The target is an acyl carrier protein from Streptomyces.

Target sequence: MATTASHLIEILSHKFDLGDHITPTTPFTDLDLDSLVLVELAVILSRTYGVPVDESELAEAGTVDEVVALLATKRTAAA

Starting antibody Fv, with heavy (HC) and light (LC) chains each numbered sequentially: VH: EVQLVESGGGLVQPGGSLRLSCAASGFTVKDYAFSWVRQAPGKGLEWVSVIFLGGNTNYADSVKGRFTISRHNSKNTLYLQMNSLRAEDTAVYYCARLQAPKEVWGQGTTVTVSS VL: DIVMTQSPSFLSASVGDRVTITCRASQGIDIYLAWYQQKPGKAPKLLIYAAAFLGSGVPSRFSGSGSGTEFTLTISSLQPEDFATYYCQQLYDQSAFTFGQGTKLEIK

Co-folded model of the target and the binder:
Amino acid sequence: MATTASHLIEILSHKFDLGDHITPTTPFTDLDLDSLVLVELAVILSRTYGVPVDESELAEAGTVDEVVALLATKRTAAA
Amino acid sequence: EVQLVESGGGLVQPGGSLRLSCAASGFTVKDYAFSWVRQAPGKGLEWVSVIFLGGNTNYADSVKGRFTISRHNSKNTLYLQMNSLRAEDTAVYYCARLQAPKEVWGQGTTVTVSS
Amino acid sequence: DIVMTQSPSFLSASVGDRVTITCRASQGIDIYLAWYQQKPGKAPKLLIYAAAFLGSGVPSRFSGSGSGTEFTLTISSLQPEDFATYYCQQLYDQSAFTFGQGTKLEIK
Repeated sequence: MATTASHLIEILSHKFDLGDHITPTTPFTDLDLDSLVLVELAVILSRTYGVPVDESELAEAGTVDEVVALLATKRTAAA
Repeated sequence: EVQLVESGGGLVQPGGSLRLSCAASGFTVKDYAFSWVRQAPGKGLEWVSVIFLGGNTNYADSVKGRFTISRHNSKNTLYLQMNSLRAEDTAVYYCARLQAPKEVWGQGTTVTVSS
Repeated sequence: DIVMTQSPSFLSASVGDRVTITCRASQGIDIYLAWYQQKPGKAPKLLIYAAAFLGSGVPSRFSGSGSGTEFTLTISSLQPEDFATYYCQQLYDQSAFTFGQGTKLEIK
């Protein structure tokens, strides 16, 4: 069963080939995600979850857990 | 400092109308979604209405058609227009900015609907 | 509307106890659940959002868990200031953000 956190980890591990040791608390800075990867991730997440997300918001979130929280907050505010 | 202040509560007869205000300071209302939440004396919390970022709104069935939430960006204020008031609308009314991890709530304004 | 049912409605416990309050949704709400604390005469305070994340300034003795239809709020070591009423709220169904009926926690 996939959770939102598991889905994000799968994207990072598989799409961006960042390894199989990513946890919900692993800092993005430990993954060497440059700004272009974060821009592409923002596009993927915006399309997948139907809410606007940008690179700076992902950089500020900094972990999968915080991105999950960000997405939930944005969904609550959007209709 | 980020703050919401409700006003406009009072005593009103059944069938009457009242407009509640929720004045924001320290942030811009257009950038957030808001709810009105009420609590009758001795009772639990009841969600009343929401206004979303895009301006769409939803209402609890108990108030639908009688209450209208609105956002006035130039005054940095939310309103709740309450028409056809009933005794069961008697409550403390809170406005809340919907933003985890730190939501902002006002301290409430009291509406009493009584003959 | 999604009905949120809290259990128990009343709870009495001693300082230092581990307390668990549950919230059951009438249909799946994913993680879109918040927990609030309310003390008499005060506005509600956000404790937990998105089922498991602490609100700003919330002590670490509070935690949340669950997804789908069953959710828990846990206080790991009850303090005297935790006397309050606790509410869950679902934020999944954007046509109506319904609350649970509340759980009143009394400290012995």

Every structure and outcome here is computed, and none has been measured.

Problem: The starting design, our first baseline, has no reliable pose from which to read contacts. What comes of changing LC phenylalanine 53 to histidine in CDR-L2?

Solution: The variant far outperforms the start in silico and becomes the baseline. LC His53 rests against target Ala69, and its smaller, more polar ring may suit this helix surface.

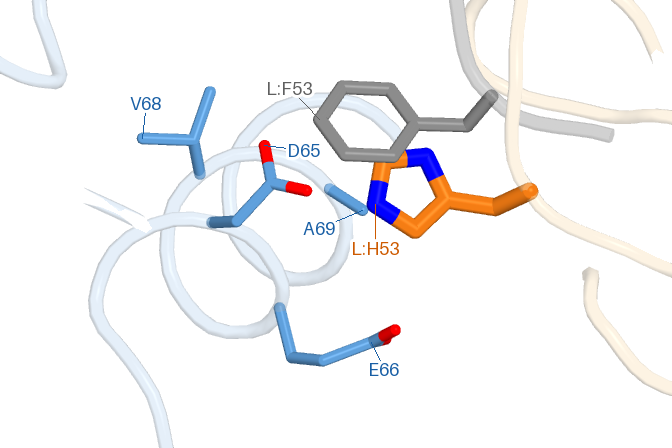
LC phenylalanine 53 to histidine near target Asp65 and Ala69, with the old side chain gray, the new one orange and target residues blue. The close-ups each come from a single predicted structure, whose polar contacts are dashed; some don't hold up in repeat predictions, and the text doesn't count them.

Problem: HC Ala33 in CDR-H1 touches target Ala77, while LC Gln94 in CDR-L3 hydrogen-bonds to the backbone of target Arg75 and Thr76. What if we change HC alanine 33 to isoleucine and LC glutamine 94 to tyrosine?

Solution: In silico, the pair underperforms by a wide margin and is dropped. No dependable pose emerges. Crowding is plausible, but neither edit can be singled out.

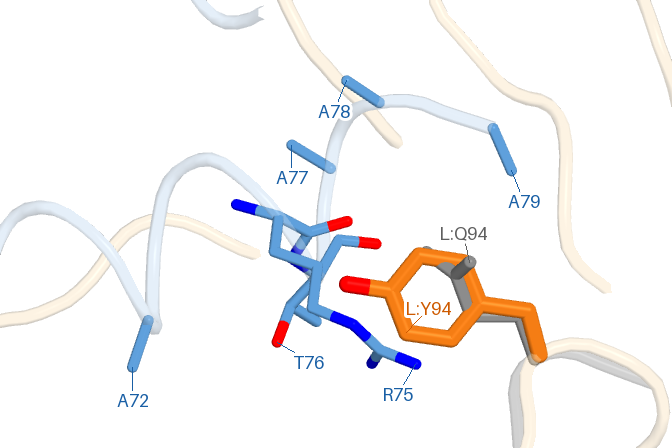
LC glutamine 94 to tyrosine, overlaid on the earlier pose near target Arg75 and Thr76.

Problem: HC Ala33 and CDR-H2's Leu53 both touch target Ala77, the leucine adding a hydrogen bond between backbones, and LC His53 meets target Ala69. How about HC alanine 33 to glycine, HC leucine 53 to isoleucine and LC histidine 53 to phenylalanine?

Solution: This combination underperforms in silico, so the baseline stands. HC Ile53 keeps leucine's contacts, LC Phe53 meets target Asp65, Glu66 and Ala69, and LC Tyr49 also reaches that alanine. HC Gly33 only grazes target Ala77, so lost packing may contribute, as may giving up the histidine.

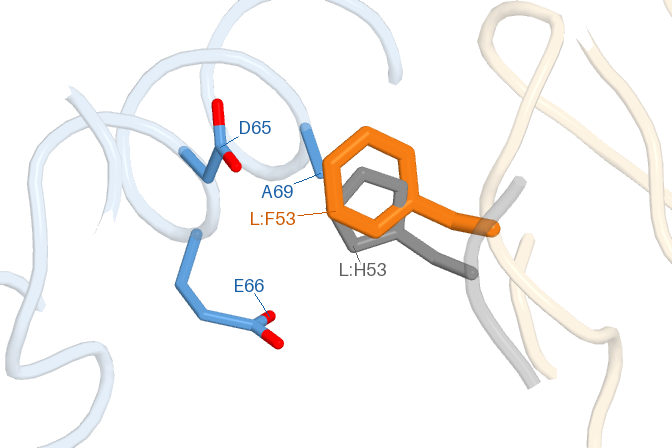
LC histidine 53 to phenylalanine beside target Asp65, Glu66 and Ala69.

Problem: LC Tyr32 in CDR-L1 lies against target Ala72 and Arg75, and the backbone of LC Tyr92 in CDR-L3 hydrogen-bonds to that arginine. What follows from LC tyrosine 32 to tryptophan with LC tyrosine 92 to proline?

Solution: The variant underperforms heavily in silico and is set aside. Its placement is uncertain. Proline may distort the loop, or tryptophan may be too large.

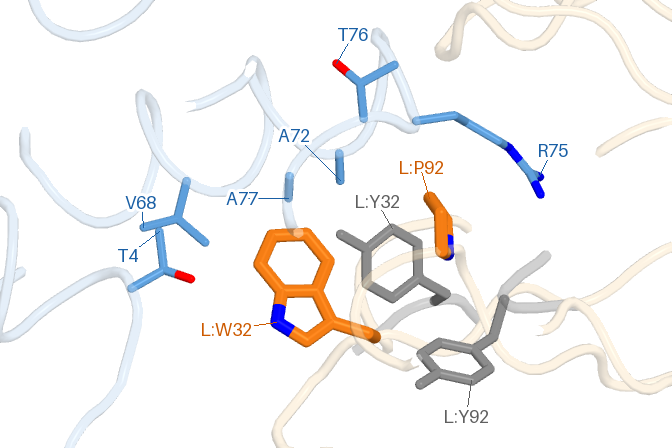
LC tyrosine 32 to tryptophan and tyrosine 92 to proline near target Ala72 and Arg75.

Problem: LC Ala52 in CDR-L2 makes no lasting contact, LC Tyr92 bonds to target Arg75, and LC Gln94 bonds to the backbone of target Arg75 and Thr76. What about LC alanine 52 to serine, tyrosine 92 to glutamine and glutamine 94 to lysine?

Solution: Together they outperform the baseline in silico, and all are kept. LC Ser52 stays unengaged, while the LC Gln92 side chain and LC Leu91 backbone add hydrogen bonds to target Arg75. LC Lys94 lies along that arginine despite their like charges, bonding to its backbone and that of target Ala78. This network may outweigh the contacts lost at target Thr76 and Ala79.

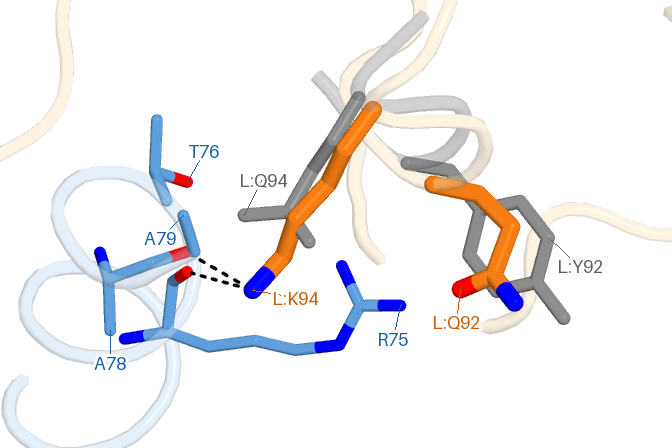
LC glutamine 94 to lysine and tyrosine 92 to glutamine near target Arg75 and Ala78.

Problem: HC Ala33 and HC Leu53 still sit against target Ala77. How do HC alanine 33 to tyrosine and HC leucine 53 to aspartate fare?

Solution: They underperform sharply in silico and are discarded. The model finds no convincing pose, perhaps because bulk and charge are poor partners for a small nonpolar alanine.

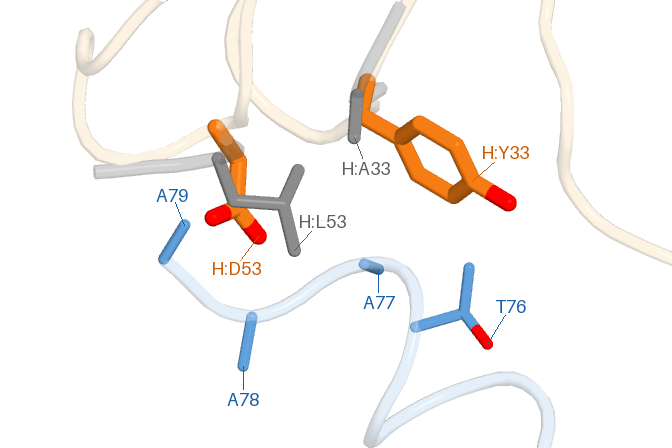
HC alanine 33 to tyrosine and leucine 53 to aspartate around target Ala77.

Problem: What does HC alanine 33 to tyrosine do alone, at that same contact with target Ala77?

Solution: It too falls far short, underperforming in silico, and alanine stays. HC Tyr33 touches target Thr76 and Ala77, and the LC gains packing on target Thr73 and Thr76. These added contacts do not explain the loss.

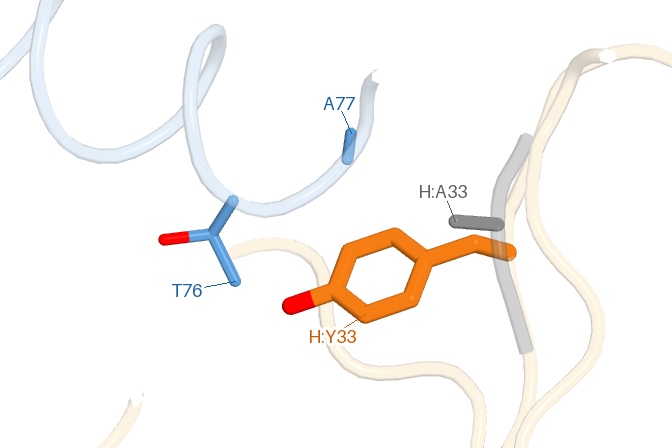
HC alanine 33 to tyrosine beside target Thr76 and Ala77.

Problem: HC Asn56 in CDR-H2 touches target Ala79, LC Asp30 in CDR-L1 has no regular partner, and LC Lys94 engages target Arg75 and Ala78. What if we combine HC asparagine 56 to phenylalanine, LC aspartate 30 to phenylalanine and LC lysine 94 to valine?

Solution: The baseline far outperforms this variant in silico and remains. No trustworthy pose results. Valine cannot make lysine's side-chain hydrogen bonds, though either phenylalanine could also be responsible.

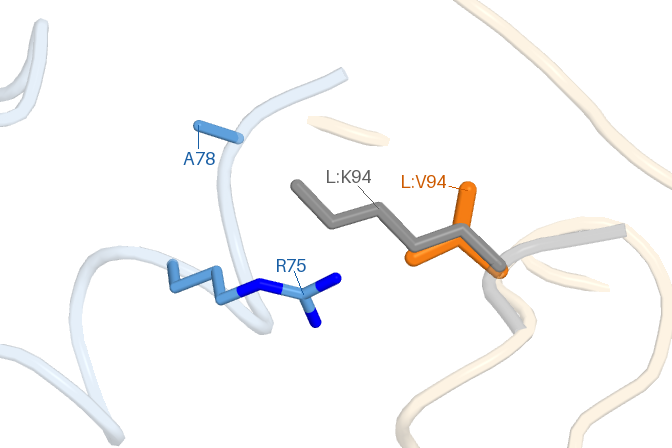
LC lysine 94 to valine, overlaid on the earlier pose near target Arg75 and Ala78.

Problem: HC Gln99 in CDR-H3 just brushes target Thr73. What is the effect of HC glutamine 99 to alanine?

Solution: Alanine outperforms glutamine in silico and joins the baseline. Its own contact remains faint, but neighboring HC Leu98 now meets target Thr76. Trimming a little-used side chain may let the loop settle.

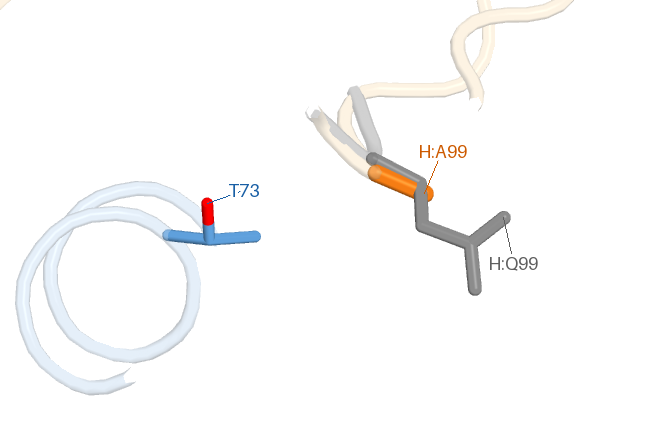
HC glutamine 99 to alanine beside target Thr73.

Problem: LC Lys94 bonds to the backbone of target Arg75 and Ala78, close to the arginine's positive charge. How does LC lysine 94 to tyrosine compare?

Solution: Tyrosine underperforms in silico, so lysine stays. The ring touches target Arg75 and Ala79 and keeps the bond to the former, but the bond to target Ala78 disappears, as does HC Phe52's packing there. A looser hold on that alanine may be the cost.

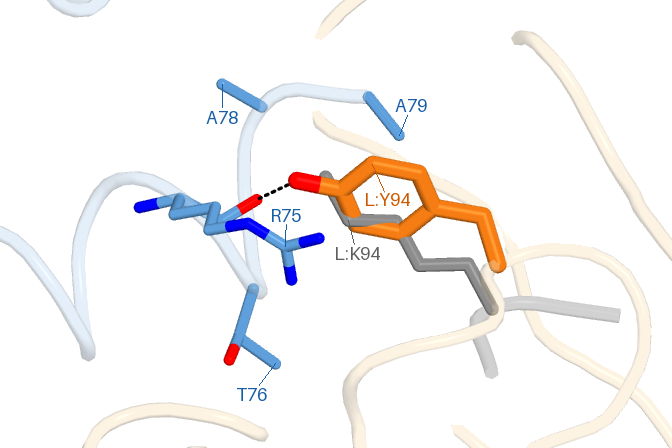
LC lysine 94 to tyrosine near target Arg75, Ala78 and Ala79.

Problem: LC Gln92 and LC Lys94 both hydrogen-bond to target Arg75. What happens on reverting LC glutamine 92 to tyrosine and LC lysine 94 to glutamine?

Solution: In silico the reversion underperforms, and it is not kept. LC Gln94 still bonds to the backbone of target Arg75 and Ala78, but the arginine loses lysine's packing and the side-chain bond from LC position 92. With LC Ser52 present in both designs, the CDR-L3 pair appears to matter in its own right.

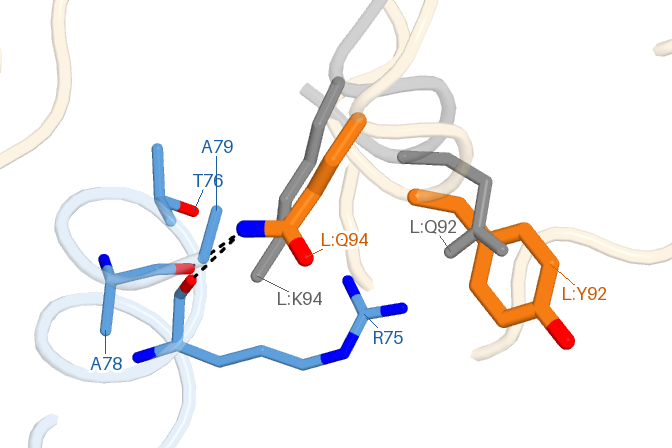
LC lysine 94 to glutamine and glutamine 92 to tyrosine near target Arg75 and Ala78.

Problem: LC Lys94 lies beside positively charged target Arg75 while bonding to the target backbone. What does reversing its charge, LC lysine 94 to aspartate, do?

Solution: Aspartate underperforms severely in silico, leaving the baseline unchanged. The pose becomes unreliable. This position probably needs a long hydrogen-bond donor for backbone carbonyls, and aspartate offers neither reach nor a donor.

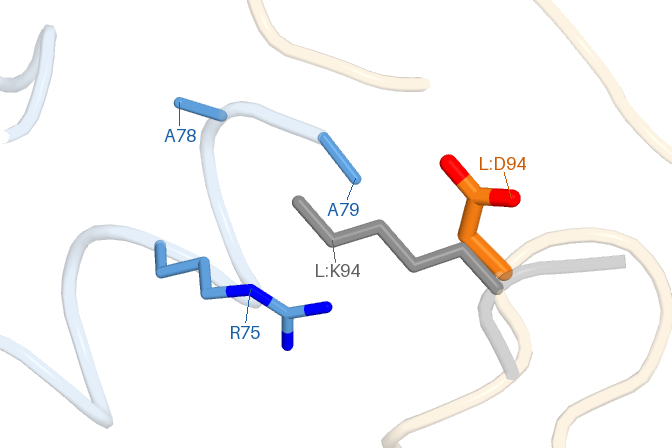
LC lysine 94 to aspartate near target Arg75, Ala78 and Ala79.

Problem: HC Leu98 touches target Thr76, LC Tyr32 meets target Ala72 and Arg75, and LC Ala50 in CDR-L2 rests on target Ala69. How about HC leucine 98 to tryptophan, LC tyrosine 32 to phenylalanine and LC alanine 50 to tyrosine?

Solution: The set greatly underperforms in silico and is left behind. Without a credible pose, the cause cannot be traced to any one edit.

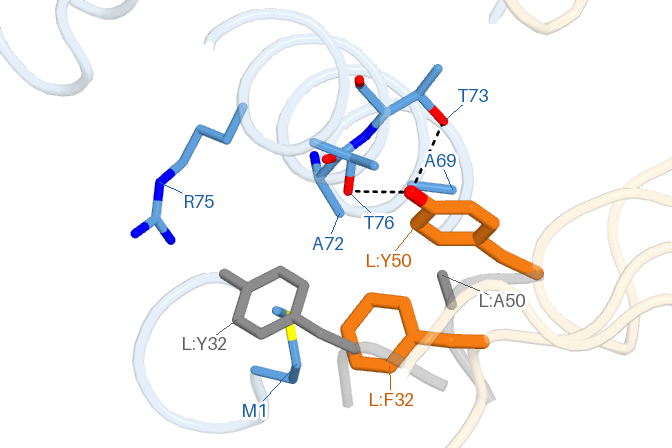
LC alanine 50 to tyrosine and tyrosine 32 to phenylalanine near target Ala69, Ala72 and Arg75.

Problem: The backbone of HC Ala100 in CDR-H3 hydrogen-bonds to target Thr73, and LC Ala50 touches target Ala69. What comes of HC alanine 100 to tyrosine with LC alanine 50 to tryptophan?

Solution: This pair outperforms the baseline in silico and is carried forward. The pose shifts, and LC Trp50 spreads across target Thr4, Tyr49, Val68, Leu71, Ala72 and Arg75. HC Tyr100 keeps the backbone bond and leans on target Ala72, Thr73 and Thr76. LC His53 trades hydrogen bonds to target Asp65 for packing against target Thr4 and Val68. The rings probably bury more nonpolar surface.

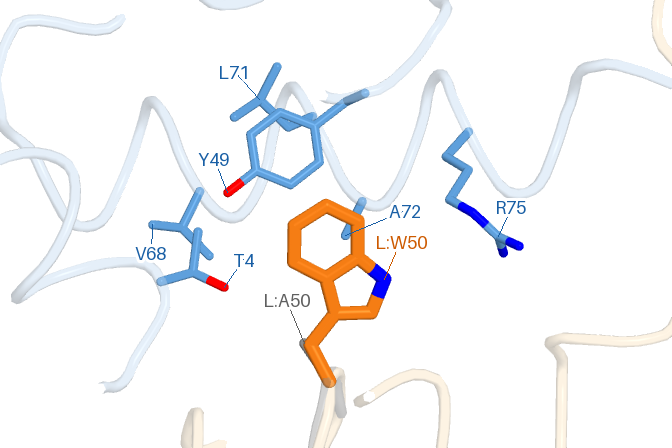
LC alanine 50 to tryptophan near target Tyr49, Val68 and Leu71, with the old binder overlaid on the new pose.

Problem: LC Trp50 covers the patch around target Val68, Leu71 and Ala72. What if we change LC tryptophan 50 to methionine?

Solution: Methionine underperforms in silico, and tryptophan remains. LC Met50 reaches only target Ala72, suggesting that the ring's breadth matters beyond simple hydrophobicity.

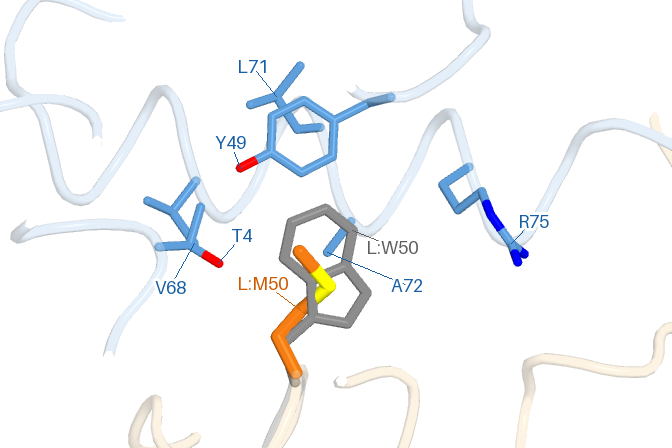
LC tryptophan 50 to methionine near target Val68, Leu71 and Ala72.

The best design overall carries HC Ala99 and Tyr100 with LC Trp50, Ser52, His53, Gln92 and Lys94. It far outperforms the start in silico, and its interface is predicted with confidence.

Final sequence: VH: EVQLVESGGGLVQPGGSLRLSCAASGFTVKDYAFSWVRQAPGKGLEWVSVIFLGGNTNYADSVKGRFTISRHNSKNTLYLQMNSLRAEDTAVYYCARLAYPKEVWGQGTTVTVSS VL: DIVMTQSPSFLSASVGDRVTITCRASQGIDIYLAWYQQKPGKAPKLLIYWASHLGSGVPSRFSGSGSGTEFTLTISSLQPEDFATYYCQQLQDKSAFTFGQGTKLEIK

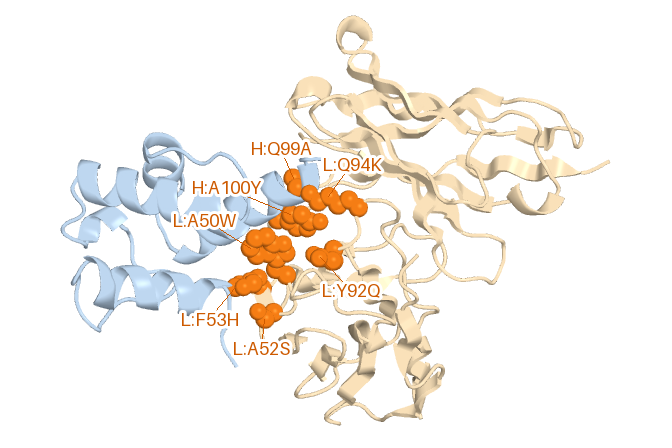
The whole final complex, with the target pale blue, the binder pale orange and side chains that differ from the start as orange spheres.

The predictions favor a binder that covers the target's last helix and holds the tail beyond it. On the helix, they favor a broad aromatic at LC 50, accompanied by HC Tyr100 and LC His53. Around target Arg75, they prefer long polar side chains, LC Gln92 paired with Lys94, supported by LC Tyr32 and the backbone of LC Leu91. From target Thr76 to Ala79, the packing comes from HC Leu98, Ala33, Phe52, Leu53 and Asn56, and a small residue suits nearby HC 99.

They argue against tyrosine at HC 33, where isoleucine and glycine also appear only in losing combinations, and against trading LC Trp50 for methionine. They also disfavor an acid at LC 94, where reaching the target backbone seems to count for more than complementing the nearby charge.